# Designing a nanobody against a glutaredoxin domain-containing protein

The target is a glutaredoxin domain-containing protein from Bacillales.

Target sequence: MNKQVIVYSAQGCNECNMVKQMLTQEGIPFEVRDVLANPEYQQEVEKFGFMGIPVTVVEDQAVKGFNPDELKKLVELARN

Starting nanobody, numbered sequentially rather than by an antibody scheme: EVQLVESGGGLVQAGGSLRLSCVASGIRIQFYSIAWYRQPPGNERDWVATILFTKIKYADSVKGRFTVSRDNAKNTLYLQMNSLEPEDTATYYCWDENNKIWGQGTLVTVSS

The two are predicted to dock like this:
């Protein structure tokens, strides 16, 4: 059973699209949280201490931006 | 490459107003934290205001007098400064917190 994967994103964010594409290629389902459409998601990004999007979260672990090595670690965490 | 270019500084009398601009390239500023800082002559840089997404926060010393706005189509951040005081005299910078990039600054001088 895969753990929940959340991607904080917005329309027009190329780096966000790169994250989503990598997760799709890894076969990992994910929830998109649009930070411009919902102010509550902006607060969630701030709680992780990040200064922008994308932010990808599994449990209590988060990766800022498009960082393939760190994202692969999150993918492995989600599969366990 | 990320670049930030400030403009709009000048000499103004106390009680006056100025609007500063920060034009960005290499990033879309609507997705990242961008801030205004100022450096009074002979002093450290002080935080003025920050915008992230739709939230704007201000330093206590400027609340009610300064307003931040953003034009996403022009990729430009503005600082509207009203009721200026001589203590507002400083070089004003914009700051890309994610990439750790400063602009070159624009000088504001407020005469009494």
């Amino acid at each position: 059973m895969n753990k929940q994967v959340i991607v904080y994103s917005a329309q027009g964010c190329n780096e966000c699209n790169m994250v989503k594409q990598m997760l799709t290629q890894e076969g990992i389902p994910f929830e998109v949280r649009d930070v411009l459409a919902n102010p509550e998601y902006q607060q969630e990004v701030e709680k992780f201490g990040f200064m922008g999007i994308p932010v990808t979260v599994v449990e209590d672990q988060a990766v800022k931006g498009f960082n393939p090595d760190e994202l692969k670690k999150l993918v492995e965490l989600a599969r366990n | 490459e990320v670049q930030l270019v400030e403009s709009g500084g000048g000499l103004v009398q106390a009680g006056g107003s100025l609007r500063l601009s920060c034009v960005a390239s290499g990033i879309r500023i609507q997705f990242y934290s961008i801030a205004w800082y100022r450096q009074p002559p002979g002093n450290e840089r002080d935080w003025v205001a920050t915008i992230l997404f739709t939230k704007i926060k201000y330093a206590d010393s400027v609340k009610g007098r300064f307003t931040v706005s953003r034009d996403n189509a022009k990729n430009t951040l503005y600082l509207q400064m009203n009721s200026l005081e001589p203590e507002d005299t400083a070089t004003y910078y914009c700051w890309d917190e994610n990439n750790k990039i400063w602009g070159q600054g624009t000088l504001v001088t407020v005469s009494s």

All structures and binding effects described here are computed, not measured.

## Round 1: L52V

Leu52, in the binder's CDR2 loop, rests against target Glu46. The L52V form is predicted to grip the target less tightly than the starting design, our first reference. It has no reliable placement on the target, so we can only infer that the shorter, β-branched valine fills this spot poorly. Leu52 stays.

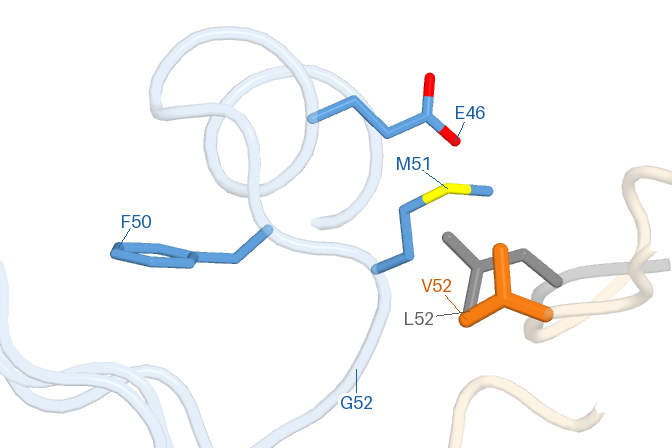
L52V near target Glu46 and Met51, with the old side chain in gray, the new one in orange and target residues in blue. Each close-up shows one of several predicted models, with close polar atoms joined by dashes; the discussion ignores those that don't recur across predictions.

## Round 2: N98F

Asn98, in the binder's CDR3, only grazes target Lys64. In the modelled complex, N98F is a strongly affinity-enhancing change, and the variant becomes the reference.

The new ring lies against target Met51, Gly52, Ile53, Lys64 and Gly65, and the residue's backbone hydrogen-bonds to Lys64. The likely gain is burial of surface that asparagine leaves uncovered. Glycines have no side chain, so a flat ring can come close to the target's main chain there.

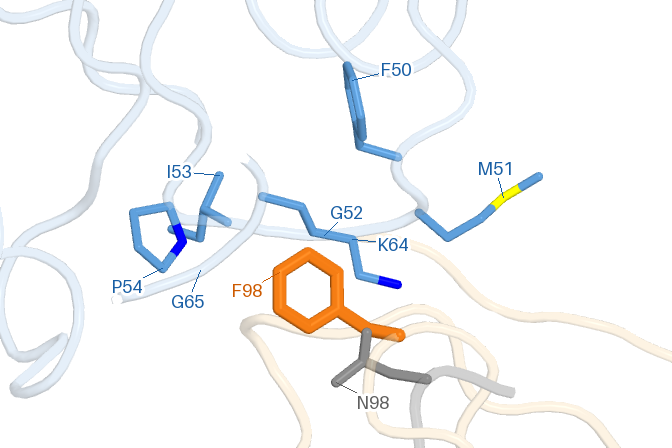
N98F beside target Met51, Gly52, Ile53, Lys64 and Gly65.

## Round 3: F53V+K55A+E97N

Binder Phe53 contacts target Val35, Gln42, Val45, Gly52 and Ile53. Binder Lys55 forms a salt bridge with target Glu46, and binder Glu97 touches target Met51. Were the binder to take on F53V+K55A+E97N, the predicted result would be a large loss of binding.

No dependable bound structure emerges. Giving up a ring and a charge pair together is plausibly costly, but the three effects cannot be separated. The reference stands.

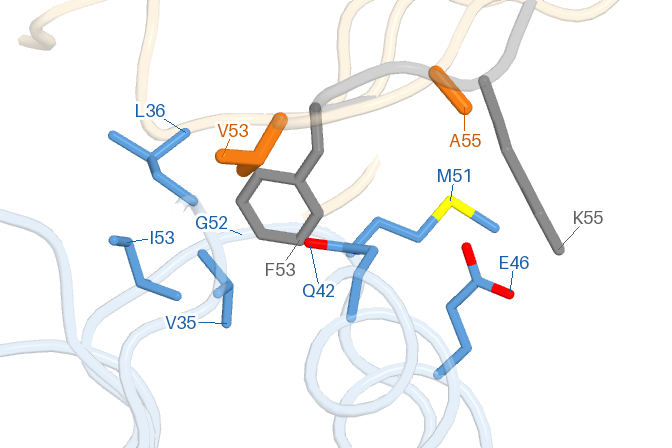
F53V and K55A with target Val35, Leu36, Gln42 and Glu46.

## Round 4: L52Y

In the reference, binder Leu52 lies against target Met51. With L52Y, computed affinity sinks far below that of the reference, and leucine is kept.

Tyrosine contacts target Gln42, Glu46 and Met51 and hydrogen-bonds to the Gln42 backbone. However, binder Phe53 loses target Val45, and binder Thr54 loses its hydrogen bond to target Gln42. With these neighbors, the larger ring may fit only by disturbing the rest of CDR2.

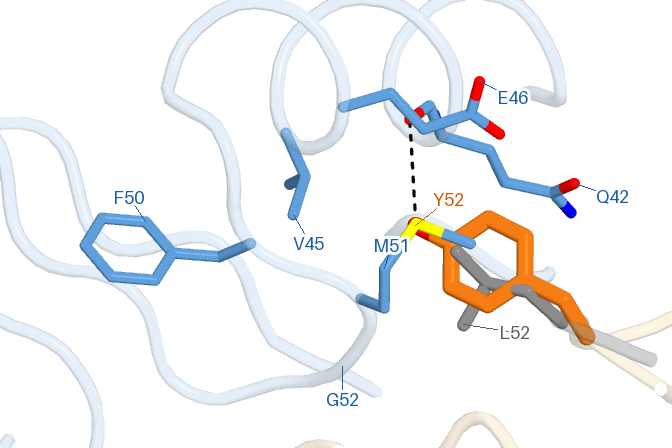
L52Y beside target Gln42, Val45, Glu46 and Met51.

## Round 5: F31I

Phe31, in the binder's CDR1, covers target Ala10, Gly12, Cys13, Leu36 and Ile53, and shares a main-chain hydrogen bond with Ile53. The F31I form is expected to hold the target far less tightly, so Phe31 stays.

Isoleucine keeps that bond but no longer reaches target Ala10 or Gly12. Elsewhere, binder Arg28, Gln30 and Leu52 gain contacts, while binder Thr54 loses its hydrogen bond. The patch probably needs the breadth of a ring as well as a hydrophobic partner.

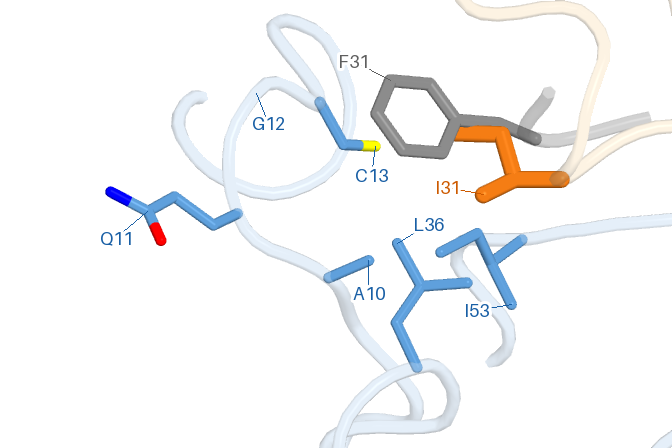
F31I among target Ala10, Gly12, Cys13, Leu36 and Ile53.

## Round 6: F98R

Binder Phe98 spans target Met51 to Ile53, along with Lys64 and Gly65. For the computed complex, F98R is an affinity-reducing change and is not adopted.

Arginine forms a salt bridge with target Glu15 but retains only Met51 among the ring's partners, and binder Thr54 loses its bond to target Gln42. Charged groups must shed water to pair, which may be why the bridge fails to repay the lost packing.

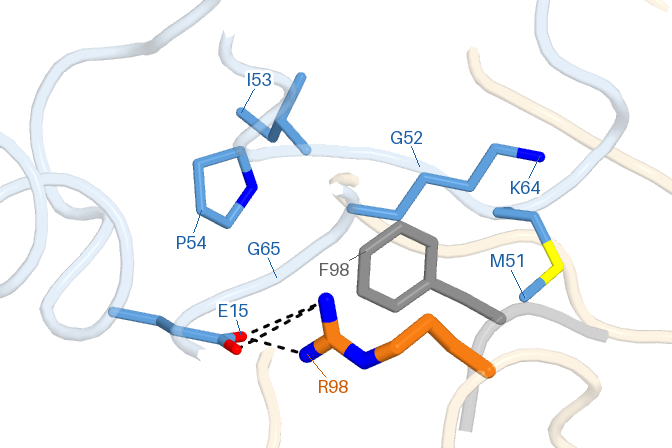
F98R with target Glu15, Met51, Ile53 and Lys64.

## Round 7: I29L+S33G+F98Q

Binder Ile29 has no lasting contact with the target. Binder Ser33 touches target Met51 and shares a main-chain hydrogen bond with it, while binder Phe98 covers the patch between target Met51 and Lys64. With I29L+S33G+F98Q, the expected result would be a loss of binding, so the reference is unchanged.

Binder Gly33 keeps only the hydrogen bond, and Gln98 merely brushes target Met51, Gly52 and Lys64. Loss of the ring is a likely cause, although no substitution is isolated here.

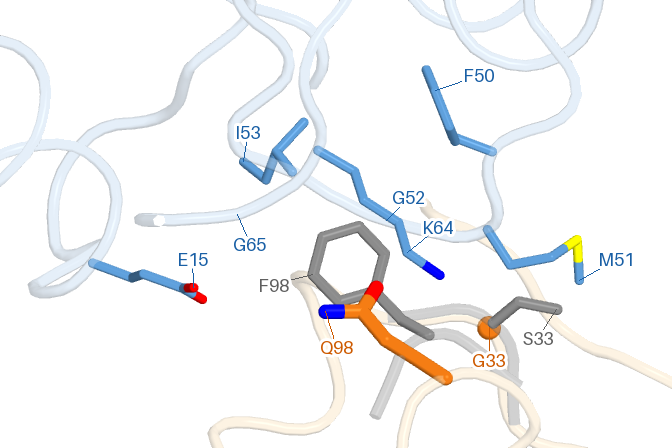
F98Q and S33G near target Met51, Gly52 and Lys64.

## Round 8: R28I

Arg28, in the binder's CDR1, makes no persistent target contact. The R28I variant's predicted affinity rises above that of the reference, and the substitution is carried forward.

Isoleucine only skims target Gly12. Binder Gln30 now meets target Leu36 and binder Leu52 meets target Glu46, while binder Tyr32 loses its hydrogen bond to target Glu15. These contacts do not clearly explain the gain, which may come from a shift in the loop.

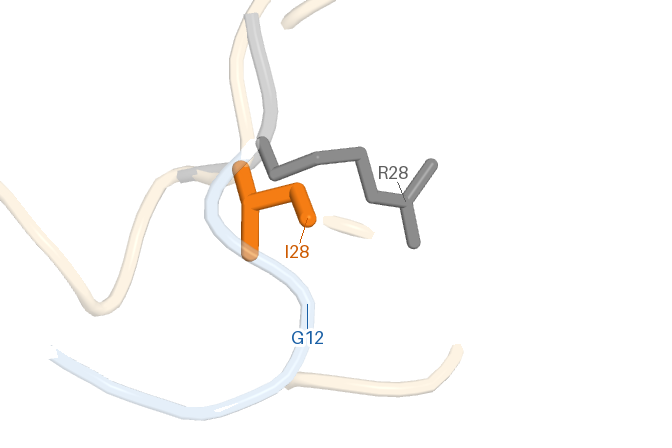
R28I beside target Gly12.

## Round 9: E97W

Glu97, in the binder's CDR3, now makes only glancing contact with target Met51. The E97W form is modelled as gripping the target much less tightly and is set aside.

Tryptophan settles against target Met51, and binder Lys55 regains a salt bridge with target Glu46. Both look helpful, so the contacts leave the loss unexplained.

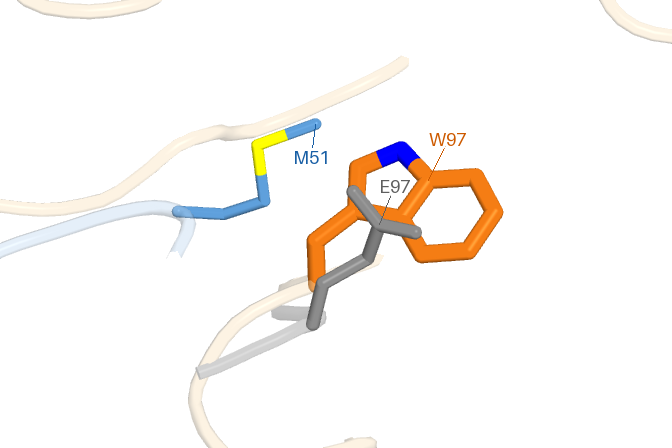
E97W beside target Met51.

## Round 10: L52Y

The reference now carries Ile28, and its Leu52 touches target Glu46 and Met51. In this complex, L52Y is predicted to be a strongly affinity-reducing change, and the reference stays as it is.

Tyrosine touches the same residues as leucine and adds no hydrogen bond of its own. Among other shifts, binder Phe53 trades target Val45 for Leu36, and binder Gln30 loses target Leu36. As in round 4, these surroundings seem to accommodate the ring poorly.

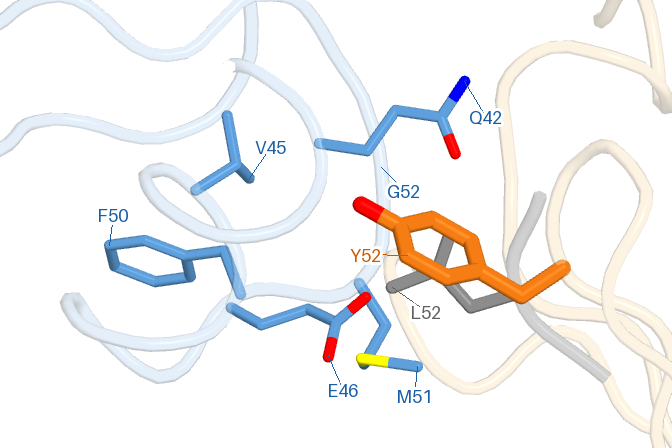
L52Y with target Gln42, Val45, Glu46 and Met51.

## Round 11: S33G+L52Y+E97W

Binder Ser33, Leu52 and Glu97 all meet target Met51, the last only faintly, and Leu52 also touches target Glu46. Were the binder to take on S33G+L52Y+E97W, the computed result would be an improvement in binding. All three substitutions enter the reference.

Binder Gly33 keeps the main-chain bond to target Met51, which binder Thr50, Tyr52 and Trp97 now all contact. Tyr52 also touches target Gln42 and Glu46 and hydrogen-bonds to the Gln42 backbone. The backbone of target Ile53 now bonds to binder Tyr32 instead of Phe31.

L52Y and E97W each fare very badly alone on the same reference, so the effects are not additive. Perhaps removing the serine side chain gives the large rings the room or flexibility to fit around target Met51, though S33G is not tested by itself.

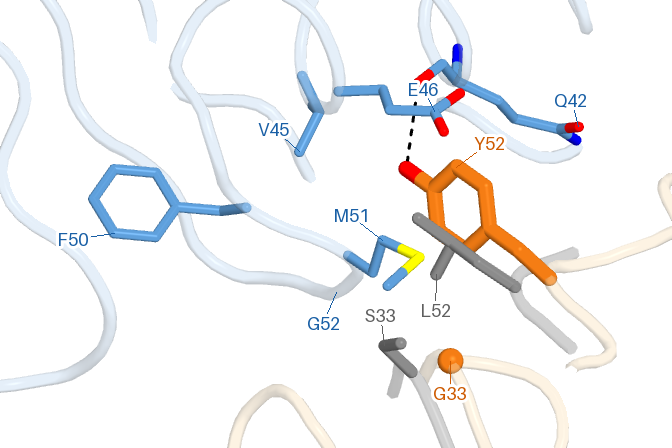
L52Y and S33G near target Gln42, Glu46 and Met51.

## Round 12: G33N+F53V+F98M

Binder Gly33 bonds to the main chain of target Met51, and binder Phe53 contacts target Val35, Leu36 and Gln42. Binder Phe98 now reaches target Phe50 and Val55 as well as its earlier patch. With G33N+F53V+F98M, predicted affinity falls far below that of the reference, which is retained.

The variant cannot be placed with any certainty. Losing two rings and crowding binder position 33 could each contribute.

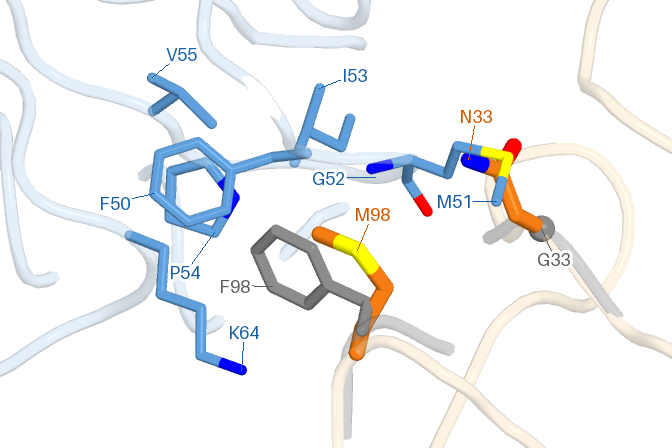
F98M and G33N laid onto the earlier design's pose, near target Phe50, Met51, Val55 and Lys64.

## Round 13: Y52L

Binder Tyr52 contacts target Gln42, Glu46 and Met51 and bonds to the Gln42 backbone. The Y52L form, which restores the original residue, is predicted to grip less tightly, so tyrosine stays.

Leucine keeps target Glu46 and Met51 but loses Gln42, and binder Tyr32 and Thr50 give up the contacts gained in round 11. This reversal isolates position 52: tyrosine is favored alongside binder Gly33 and Trp97, and leucine alongside Ser33 and Glu97. Reaching target Gln42 seems to pay only when the neighbors suit the ring.

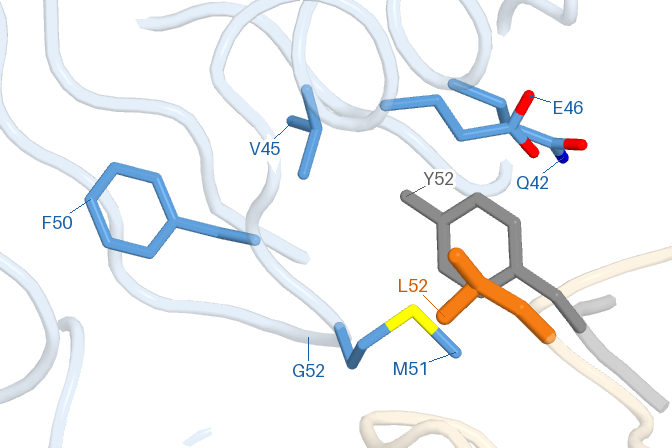
Y52L beside target Gln42, Glu46 and Met51.

## Round 14: F31V+G33I+F98G

Binder Phe31 covers the patch around target Cys13, binder Gly33 pairs with the target Met51 backbone, and binder Phe98 lies between target Met51 and Lys64. F31V+G33I+F98G is computed to reduce affinity sharply and is not kept.

No well-defined complex results. The variant removes two broad rings and adds bulk close to the target's main chain, and any of these changes might be responsible.

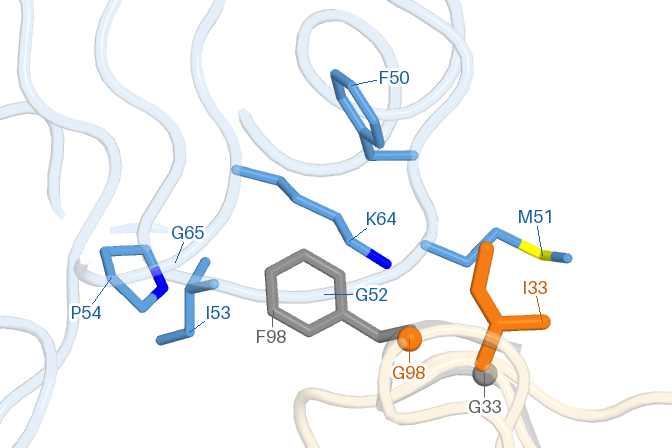
F98G and G33I laid onto the earlier design's pose, near target Met51, Ile53 and Lys64.

## Round 15: Y52R

Binder Tyr52 sits against target Gln42, Met51 and the acidic Glu46. Were the binder to take on Y52R, a large loss of binding would be expected. Tyr52 remains.

The bound arrangement is too uncertain to show any salt bridge. A flexible, charged side chain is probably a poor replacement for a ring beside the target's nonpolar Met51, even with an acid nearby.

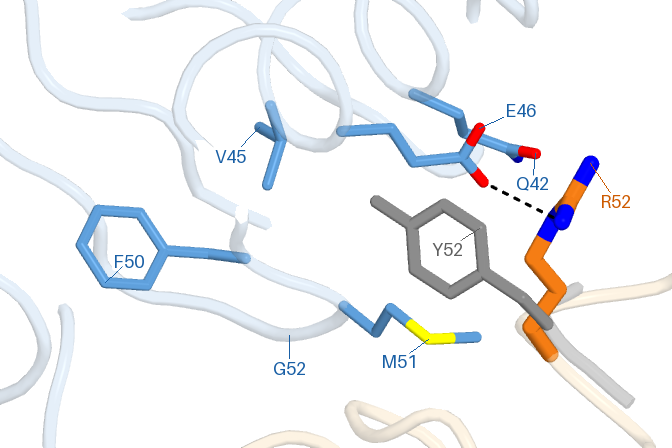
Y52R near target Gln42, Glu46 and Met51.

## Round 16: Y52M

Y52M puts a flexible, nonpolar chain in place of the binder ring that bonds to the backbone of target Gln42. The variant's modelled affinity sinks below that of the reference, which keeps its tyrosine.

Methionine contacts target Val45, Glu46 and Met51 but misses Gln42, and binder Tyr32, Thr50 and Phe98 lose contacts. As with leucine, nonpolar packing alone apparently cannot match a ring and its hydrogen bond in this setting.

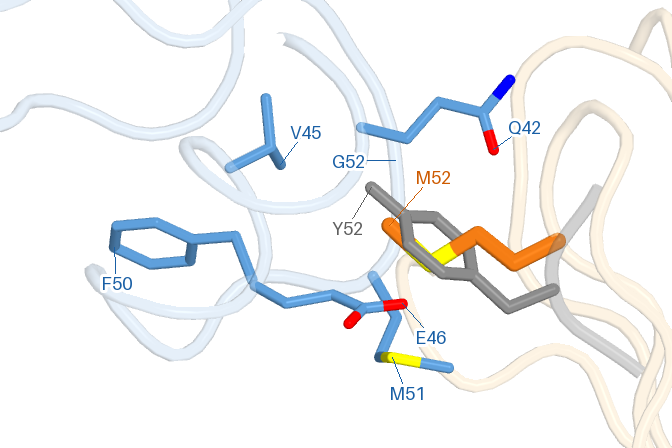
Y52M with target Gln42, Val45, Glu46 and Met51.

## Round 17: F98A

Binder Phe98 contacts target Phe50 to Ile53, Val55, Lys64 and Gly65. The F98A form is predicted to hold the target far less tightly, and Phe98 is retained.

With only a methyl group here, the binder has no trustworthy docked position. Because this substitution comes alone, it supports the inference that the ring is a main anchor.

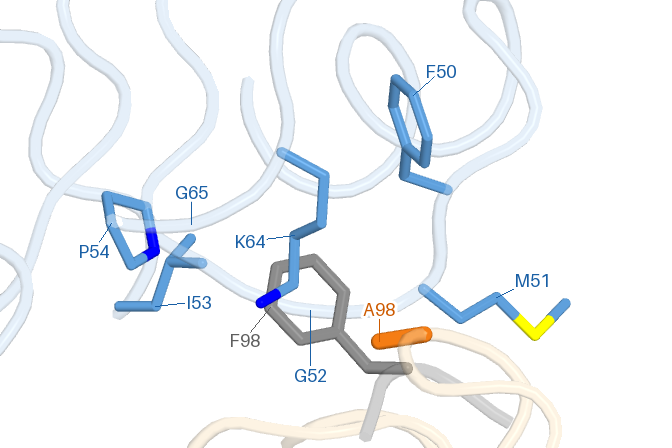
F98A among target Phe50, Met51, Ile53, Lys64 and Gly65.

## Round 18: T50Y+F53M+K55R

Binder Thr50 touches target Met51, binder Phe53 meets target Val35, Leu36 and Gln42, and binder Lys55 pairs with target Glu46. In the predicted complex, T50Y+F53M+K55R is a strongly affinity-reducing change, so the reference stands.

Each new residue keeps its predecessor's partners, and the methionine adds target Ile53. Binder Phe31 and Thr54 gain hydrogen bonds, while binder Tyr32 loses its own and Phe98 leaves target Val55. These exchanges do not account for so large a loss, and no one substitution can be blamed.

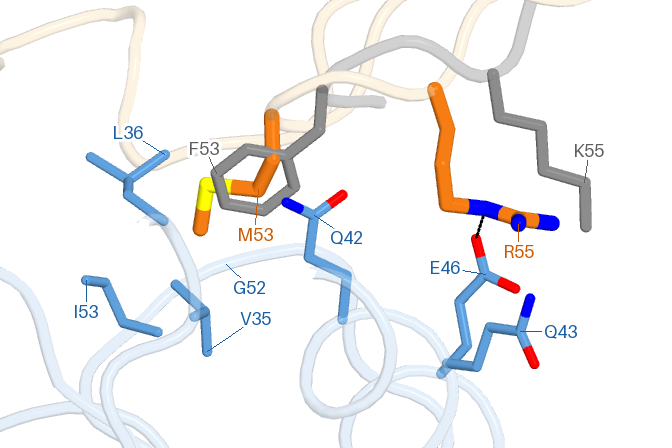
F53M and K55R with target Val35, Leu36, Gln42, Glu46 and Ile53.

## What this target wants from a binder

The best design overall is that of round 11, which carries R28I+S33G+L52Y+E97W+N98F. It is predicted to bind far better than the starting nanobody, and its interface is modelled with confidence.

Final sequence: EVQLVESGGGLVQAGGSLRLSCVASGIIIQFYGIAWYRQPPGNERDWVATIYFTKIKYADSVKGRFTVSRDNAKNTLYLQMNSLEPEDTATYYCWDWFNKIWGQGTLVTVSS

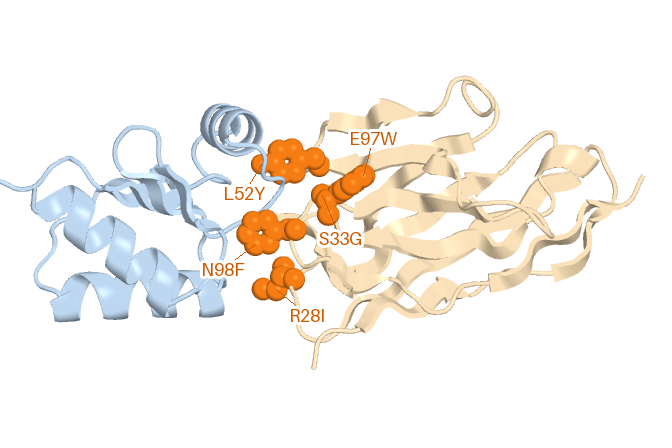
The whole final complex, with the target in pale blue, the binder in pale orange and side chains that differ from the start as orange spheres.

The predictions favor aromatic rings on and around the target's Met51 to Ile53 segment. Binder Phe98 covers that segment together with target Phe50, Val55, Lys64 and Gly65, and it outperforms asparagine, arginine and alanine. Binder Phe31 spans target Ala10, Gly12, Cys13, Leu36 and Ile53, where isoleucine falls well short. Binder Phe53, against target Val35, Leu36 and Gln42, also seems worth keeping, as does the salt bridge from binder Lys55 to target Glu46, although neither is changed alone.

Around target Met51, the favored binder residues come as a set: Gly33, which preserves the main-chain hydrogen bond without bulk, Tyr52, which reaches the backbone of target Gln42, and Trp97. At the edge of the interface, binder position 28 does better with isoleucine than arginine, for unclear reasons.

The predictions argue against shrinking the anchoring rings, placing arginine at binder position 52 or 98, and introducing Tyr52 or Trp97 without the rest of the set. They also caution that an added contact need not mean tighter predicted binding, because a side chain has to suit its neighbors on the binder as well as the target.